Researcher: The target is a DUF6984 family protein from Campylobacter: MRKIRPITTDELRLLNQILKNVYQLRKDRFFYVYEVVTLNDGGMGSFCFYYNNGVDPGKLEDKVYAIGEIEFFDIDNVGCLATLYAYNDNRVAELDIWKYDFSQLKQIPKYF

The starting nanobody, numbered sequentially along its chain, is: EVQLVESGGGLVQAGGSLRLSCVASGIDVSYAALAWYRQPPGNERDWVATIYGDIIGYADSVKGRFTVSRDNAKNTLYLQMNSLEPEDTATYYCWDRGNHIWGQGTLVTVSS

Structure prediction before any mutation:
């Protein structure tokens, strides 16, 4: 059973770095919460935002749109792509991390 | 508009094999990052495998038993499942990472 948990400092740093770039290109405001759920993506570190409304996050029928991305390297020098998704009402829905060799994510960078 | 349609699910005995298909429209499977996920009854959705160009990754639980492939002429993604176990019982979904689009799923039931 996956648990609702606070977003970590590392995850928040990654989110804010993506949003910084988003706001340089877009006028929309995006909203998020500090409660998240880890996705079962093989340990690559993806998570979705929990909006305390009794609805399971990441339901298949919910339409989301990519709003920004960033590339980084894991400490094993494997490249990763982080993509931030939002719902049509501009609530941030999911931060997806793809590590290109599909191995487990070891560390989100301390600096971007 | 991107659509993904899975098929090939069914009831199979433990130790058996099944091939799932995911027919895509609105994308070119030869260039897309496509994945298989599965959702066991009453459980969360789990990553199974991804294909992107020549890069293929598998979850540890399916390595050596499942093979992902595609037929570019038919714009179709396949999942060949061998040596099936009751724990492989799930609804199987294909997913287009680039557009964040899921198929409707195909049910696989593995009886002991």
């Amino acid at each position: 059973m996956r648990k609702i948990r606070p977003i970590t400092t590392d995850e928040l740093r990654l989110l804010n770095q993506i949003l910084k770039n988003v706001y340089q290109l877009r006028k929309d405001r995006f909203f998020y919460v500090y409660e998240v759920v880890t996705l079962n993506d093989g340990g690559m570190g993806s998570f979705c935002f929990y909006y305390n409304n009794g609805v399971d996050p990441g339901k298949l029928e919910d339409k989301v749109y990519a709003i920004g991305e960033i590339e980084f390297f894991d400490i094993d020098n494997v490249g990763c792509l982080a993509t931030l998704y939002a719902y049509n009402d501009n609530r941030v829905a999911e931060l997806d991390i793809w590590k290109y060799d599909f191995s487990q994510l070891k560390q989100i960078p301390k600096y971007f | 508009e991107v659509q993904l349609v899975e098929s090939g699910g069914g009831l199979v005995q433990a130790g058996g094999s099944l091939r799932l298909s995911c027919v895509a429209s609105g994308i070119d499977v030869s260039y897309a990052a496509l994945a298989w996920y599965r959702q066991p009854p009453g459980n969360e959705r789990d990553w199974v495998a991804t294909i992107y160009g020549d890069i293929i990754g598998y979850a540890d639980s399916v390595k050596g038993r499942f093979t992902v492939s595609r037929d570019n002429a038919k714009n179709t993604l396949y999942l060949q499942m061998n040596s099936l176990e009751p724990e492989d019982t799930a609804t199987y979904y294909c997913w287009d990472r680039g557009n964040h689009i899921w198929g409707q799923g195909t049910l696989v039931t593995v009886s002991s």

Modeller: All structures and binding outcomes here are computer predictions, not measurements.

Researcher: Give a verdict on R97M, in the binder's CDR3: tighter, looser, or the same?

Modeller: Much looser, by prediction. Arg97 forms a salt bridge with target Asp96, lies against target Trp98 and hydrogen-bonds through its backbone to target Tyr85. With methionine, no reliable bound arrangement emerges. It keeps the length but lacks the charge, which Asp96 probably needs.

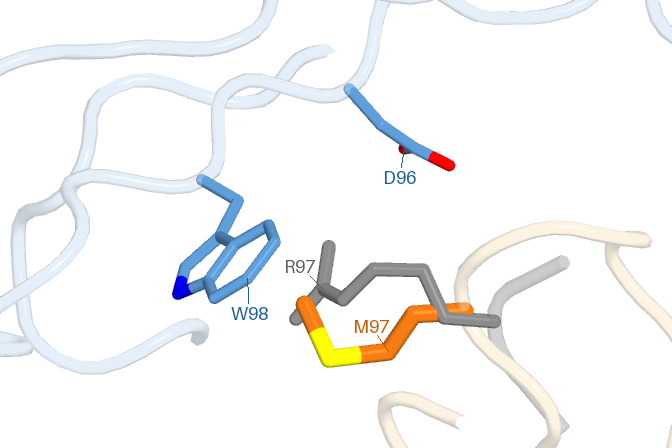
R97M beside target Asp96 and Trp98, with the old side chain gray, the new one orange and target residues blue. Each close-up shows one of several predicted models, with close polar atoms joined by dashes; some don't hold up in repeat predictions, and the text doesn't count them.

Researcher: How does I56T, in CDR2, compare with the working design?

Modeller: It is predicted to bind about as well. Neither isoleucine nor threonine makes lasting contact with the target here, which may explain the tolerance. The starting sequence remains the working design.

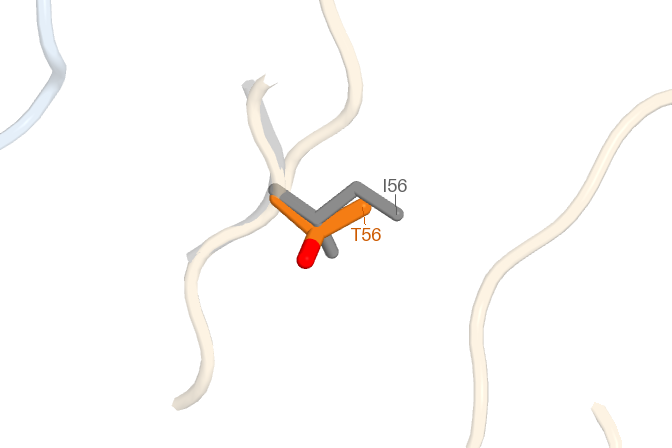
I56T, with the old binder overlaid on the new pose and no target residue near enough to draw.

Researcher: Is G57F, also in CDR2, the better binder?

Modeller: No, it is predicted comparable and is not kept. Gly57 only grazes target Phe102, whereas phenylalanine rests against it. The binder repositions, gaining a salt bridge from its Arg45 to target Glu94 but losing hydrogen bonds to target Asn40 and the contact of its Tyr52 with target Trp98. These changes may cancel.

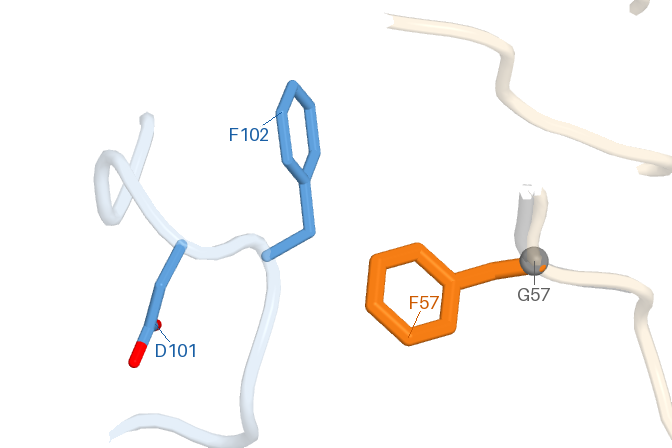
G57F near target Asp101 and Phe102, with the old binder overlaid on the new pose.

Researcher: Judge H100R, in CDR3: does binding drop?

Modeller: No, predicted binding holds steady, so histidine stays. His100 sits against target Val64, Tyr85 and Glu94, hydrogen-bonding to the last. Arginine reaches the same residues and forms a salt bridge with Glu94. Possibly offsetting that, binder Arg45 loses its hydrogen bond to the target's Gly58 backbone, and binder Tyr93 leaves target Leu60.

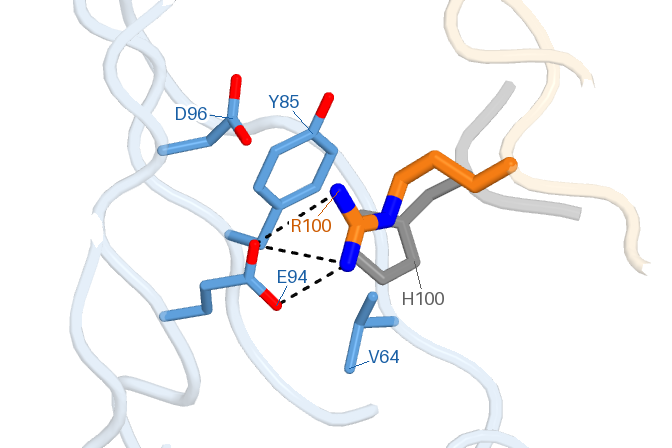
H100R with target Val64, Tyr85, Glu94 and Asp96.

Researcher: What is the net effect of H100I?

Modeller: A large predicted loss, with no dependable placement on the target. Histidine and arginine can both donate a hydrogen bond to target Glu94, while isoleucine cannot. I infer that hydrophobic contact alone is insufficient here.

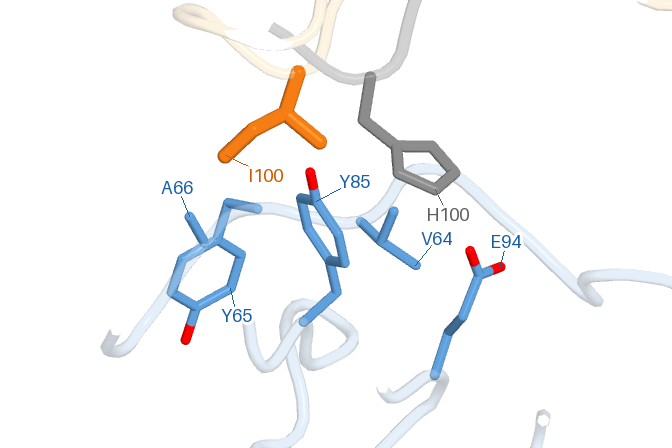
H100I among target Val64, Tyr85 and Glu94.

Researcher: How does R97L affect recognition of the target?

Modeller: Predicted recognition suffers badly, and no convincing complex forms. Like methionine, leucine could offer a greasy surface to target Trp98 but nothing to the carboxylate of target Asp96. That strengthens the case for a positive charge.

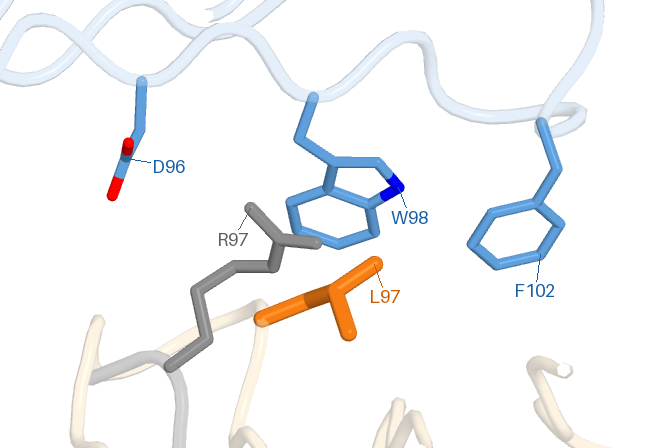
R97L near target Asp96, Trp98 and Phe102.

Researcher: Your verdict on I55Y, in CDR2?

Modeller: Tighter, by prediction, and it becomes the working design. Tyrosine leans on target Phe102, as isoleucine does. Elsewhere, binder Arg45 gains a salt bridge to target Glu94, and binder His100 switches its hydrogen bond from Glu94 to target Tyr85. The gain could come from the new side chain or these rearrangements.

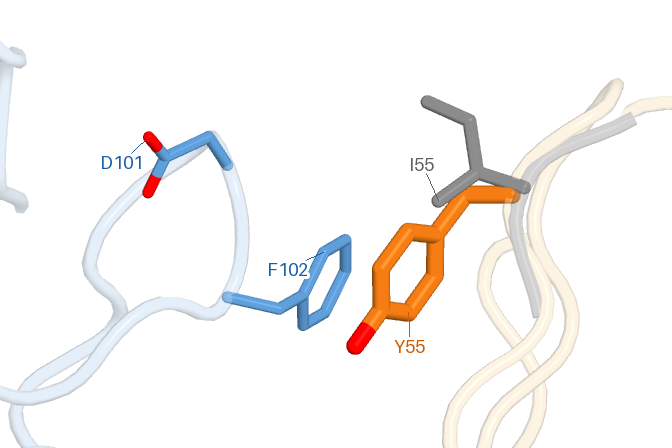
I55Y near target Asp101 and Phe102, with the old binder overlaid on the new pose.

Researcher: How does Y55T bind by comparison?

Modeller: It is predicted to bind more tightly and is carried forward. Threonine touches target Asp101 as well as Phe102. Binder Ala33 now meets target Trp98, and binder Trp47 meets Phe102, although the Arg45 salt bridge goes. An aromatic ring is evidently unnecessary at 55. Both tyrosine and threonine bring a hydroxyl, which may suit this partly polar loop, with the smaller residue letting its neighbours settle closer.

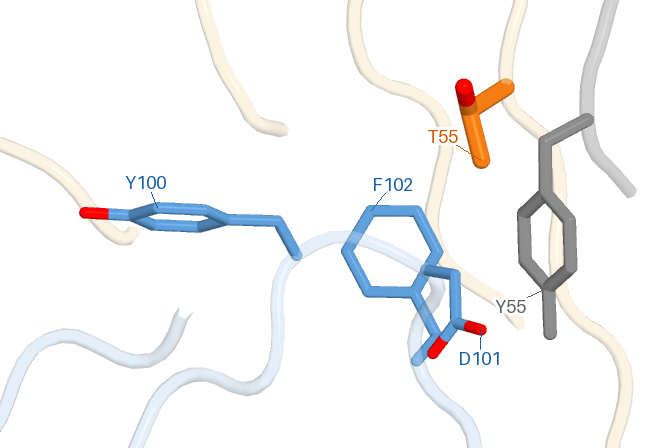
Y55T beside target Tyr100, Asp101 and Phe102.

Researcher: Is G57D an improvement?

Modeller: No, it is predicted far worse. Glycine's light touch on target Phe102 gives way to a complex that cannot be modelled reliably. A negative charge near that ring and target Asp101 may be unwelcome.

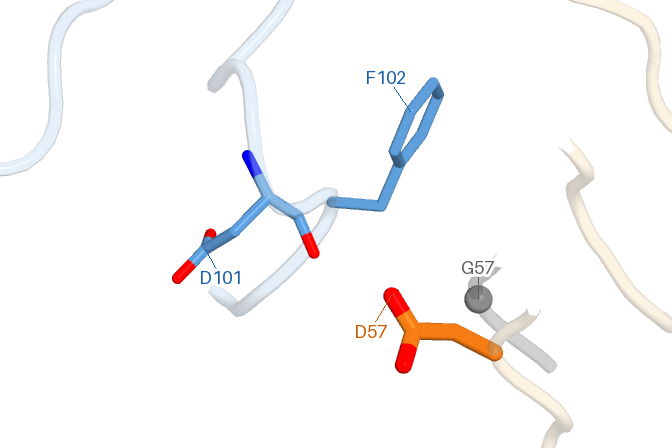
G57D near target Asp101 and Phe102.

Researcher: Does binding drop with G57W?

Modeller: Yes, sharply, in the prediction. Tryptophan reaches target Phe102, but the binder moves. It picks up contacts with target Met1 and Arg2, while binder Ala33 parts from target Trp98 and binder Trp47 from Phe102. The ring seems to displace more useful contacts. Phenylalanine's tolerance here comes from a design with Ile55, so the comparison is imperfect.

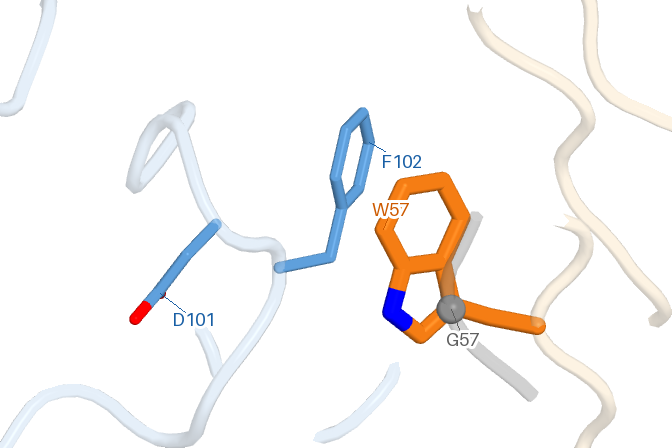
G57W beside target Asp101 and Phe102.

Researcher: What is the net effect of G57P?

Modeller: A predicted loss. Proline presses on target Phe102, but binder Trp47 loses that ring, binder Thr55 loses target Asp101, and binder His100 no longer hydrogen-bonds to target Glu94. Proline's rigid backbone may reshape CDR2.

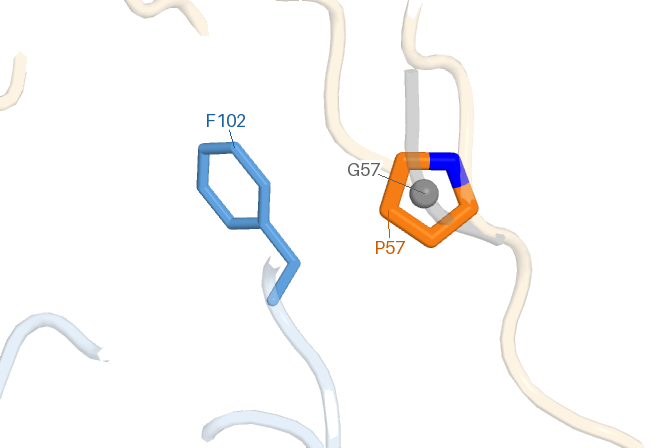
G57P next to target Phe102.

Researcher: And what does G57A do to recognition?

Modeller: It suffers greatly in the model. Alanine, like glycine, only brushes target Phe102, yet binder Trp47 again loses that contact. With Thr55 present, this position may need glycine's backbone freedom. The contacts don't explain why a methyl group costs more than proline.

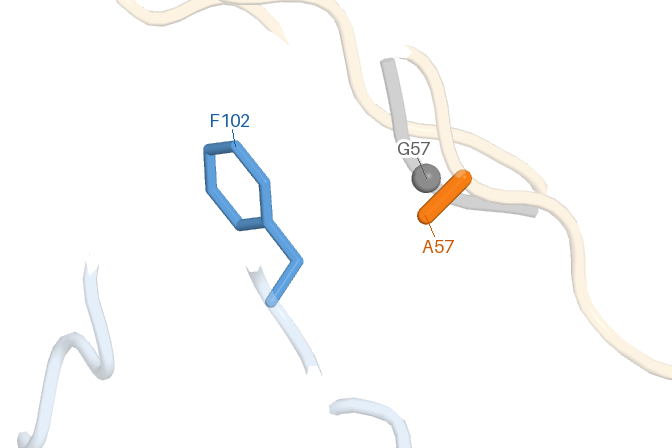
G57A next to target Phe102.

Researcher: Tighter, looser or the same for Y52F, in CDR2?

Modeller: Looser, by prediction. In the working design, Tyr52 touches both target Trp98 and Phe102, while phenylalanine keeps only Trp98. The hydroxyl is the sole difference, so it presumably extends the ring's reach or helps position it.

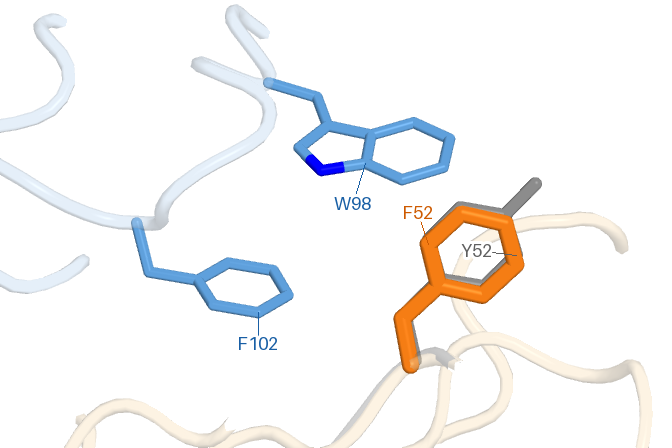
Y52F with target Trp98 and Phe102.

Researcher: How does I56P compare with the working design?

Modeller: It is predicted to bind far more weakly. Both residues merely skim target Phe102, but neighbouring binder Thr55 loses target Asp101. Since threonine is tolerated at 56 in the starting design, I suspect the backbone: proline restricts its angles and removes an amide hydrogen.

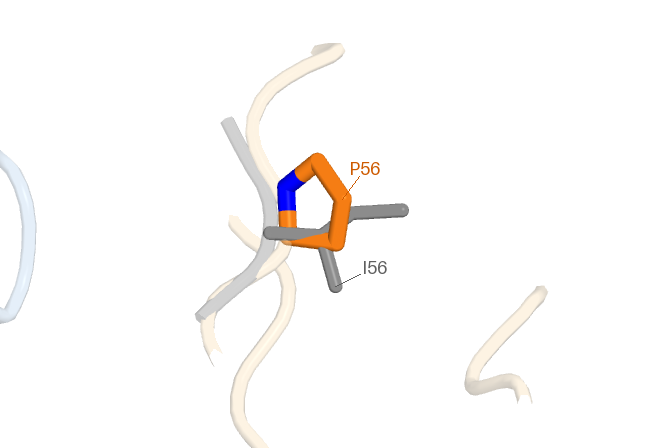
I56P, with no target residue near enough to draw.

Researcher: Is A33Y, in CDR1, the better binder?

Modeller: Yes, it is predicted better and joins Thr55 in the working design. Alanine contacts only target Trp98, while tyrosine spans Trp98 and Phe102. Binder Arg97 also gains hydrogen bonds to target Thr83, Tyr85 and the Leu81 backbone, though binder Thr55 lets go of target Asp101. The ring probably fills space beside the target's aromatics and steadies Arg97.

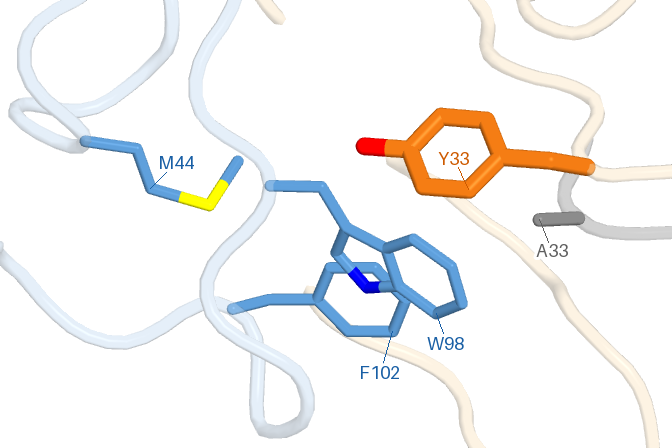
A33Y with target Met44, Trp98 and Phe102.

Researcher: With Tyr33 and Thr55 in place, does H100R lower binding?

Modeller: Yes, predicted binding drops steeply. Arginine again contacts target Val64 and Tyr85 and forms a salt bridge with Glu94. Binder Arg45 again loses target Gly58, and now both it and binder Tyr93 leave target Leu60. Perhaps this design has less room to accommodate the longer side chain. A replacement that is neutral in one design can be costly in another.

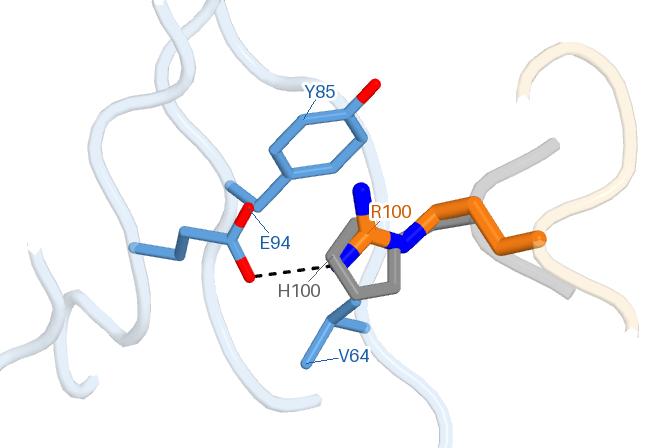
H100R with target Val64, Tyr85 and Glu94.

Researcher: What is the net effect of W95Y, in CDR3?

Modeller: A large predicted loss. Trp95 has only marginal contact with target Glu94 and Asp96, and tyrosine only with Asp96. However, binder Arg97 loses its hydrogen bond to the Asp96 backbone. The larger ring may support CDR3 and so help aim that arginine.

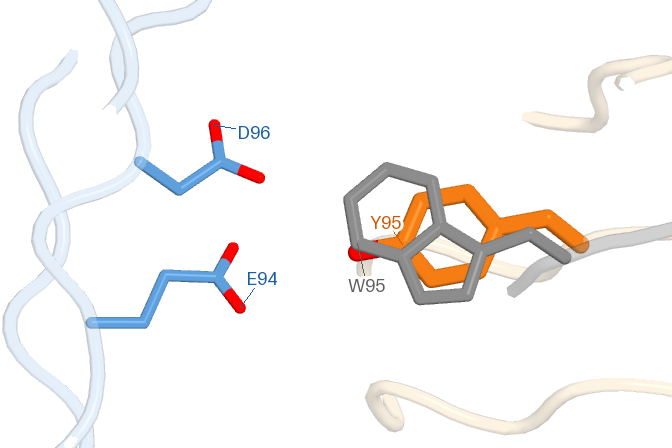
W95Y near target Glu94 and Asp96.

Researcher: Which design is best overall?

Modeller: The one carrying A33Y/I55T, which has a confidently modelled interface and is predicted to bind far better than the start: EVQLVESGGGLVQAGGSLRLSCVASGIDVSYAYLAWYRQPPGNERDWVATIYGDTIGYADSVKGRFTVSRDNAKNTLYLQMNSLEPEDTATYYCWDRGNHIWGQGTLVTVSS

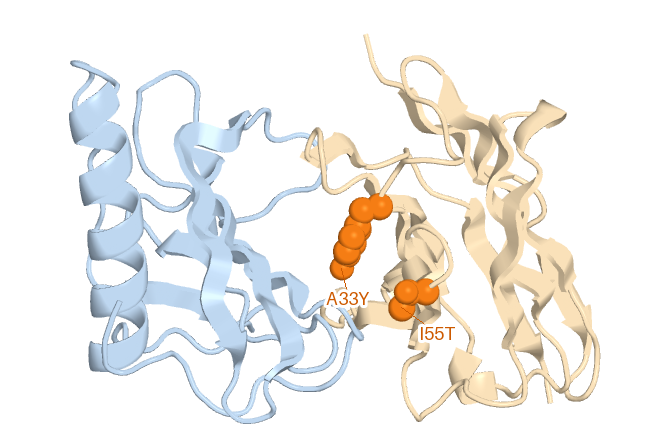
The whole final complex, with the target pale blue, the binder pale orange and side chains that differ from the start as orange spheres.

Researcher: So what does this target want from a binder?

Modeller: The predictions favor aromatic side chains around target Trp98 and Phe102, supplied by binder Tyr33, Tyr52 and Trp47, with small, polar Thr55 alongside. On the target's acidic strand, they favor Arg97 facing Asp96 and a compact hydrogen-bond donor, His100, facing Glu94, with Trp95 retained as likely support.

The binder's framework contributes too, though no trial replaces these residues. Arg45, Tyr93 and Trp102 cover target Leu60, while Asp46 and the Trp47 backbone hydrogen-bond to target Asn40.

The predictions argue against purely hydrophobic residues at binder positions 97 and 100, proline at 56, and removing the Tyr52 hydroxyl. In the improved designs, they also disfavor arginine at 100 and every replacement tried for Gly57. A new contact appears worthwhile only when the surrounding interface stays largely intact.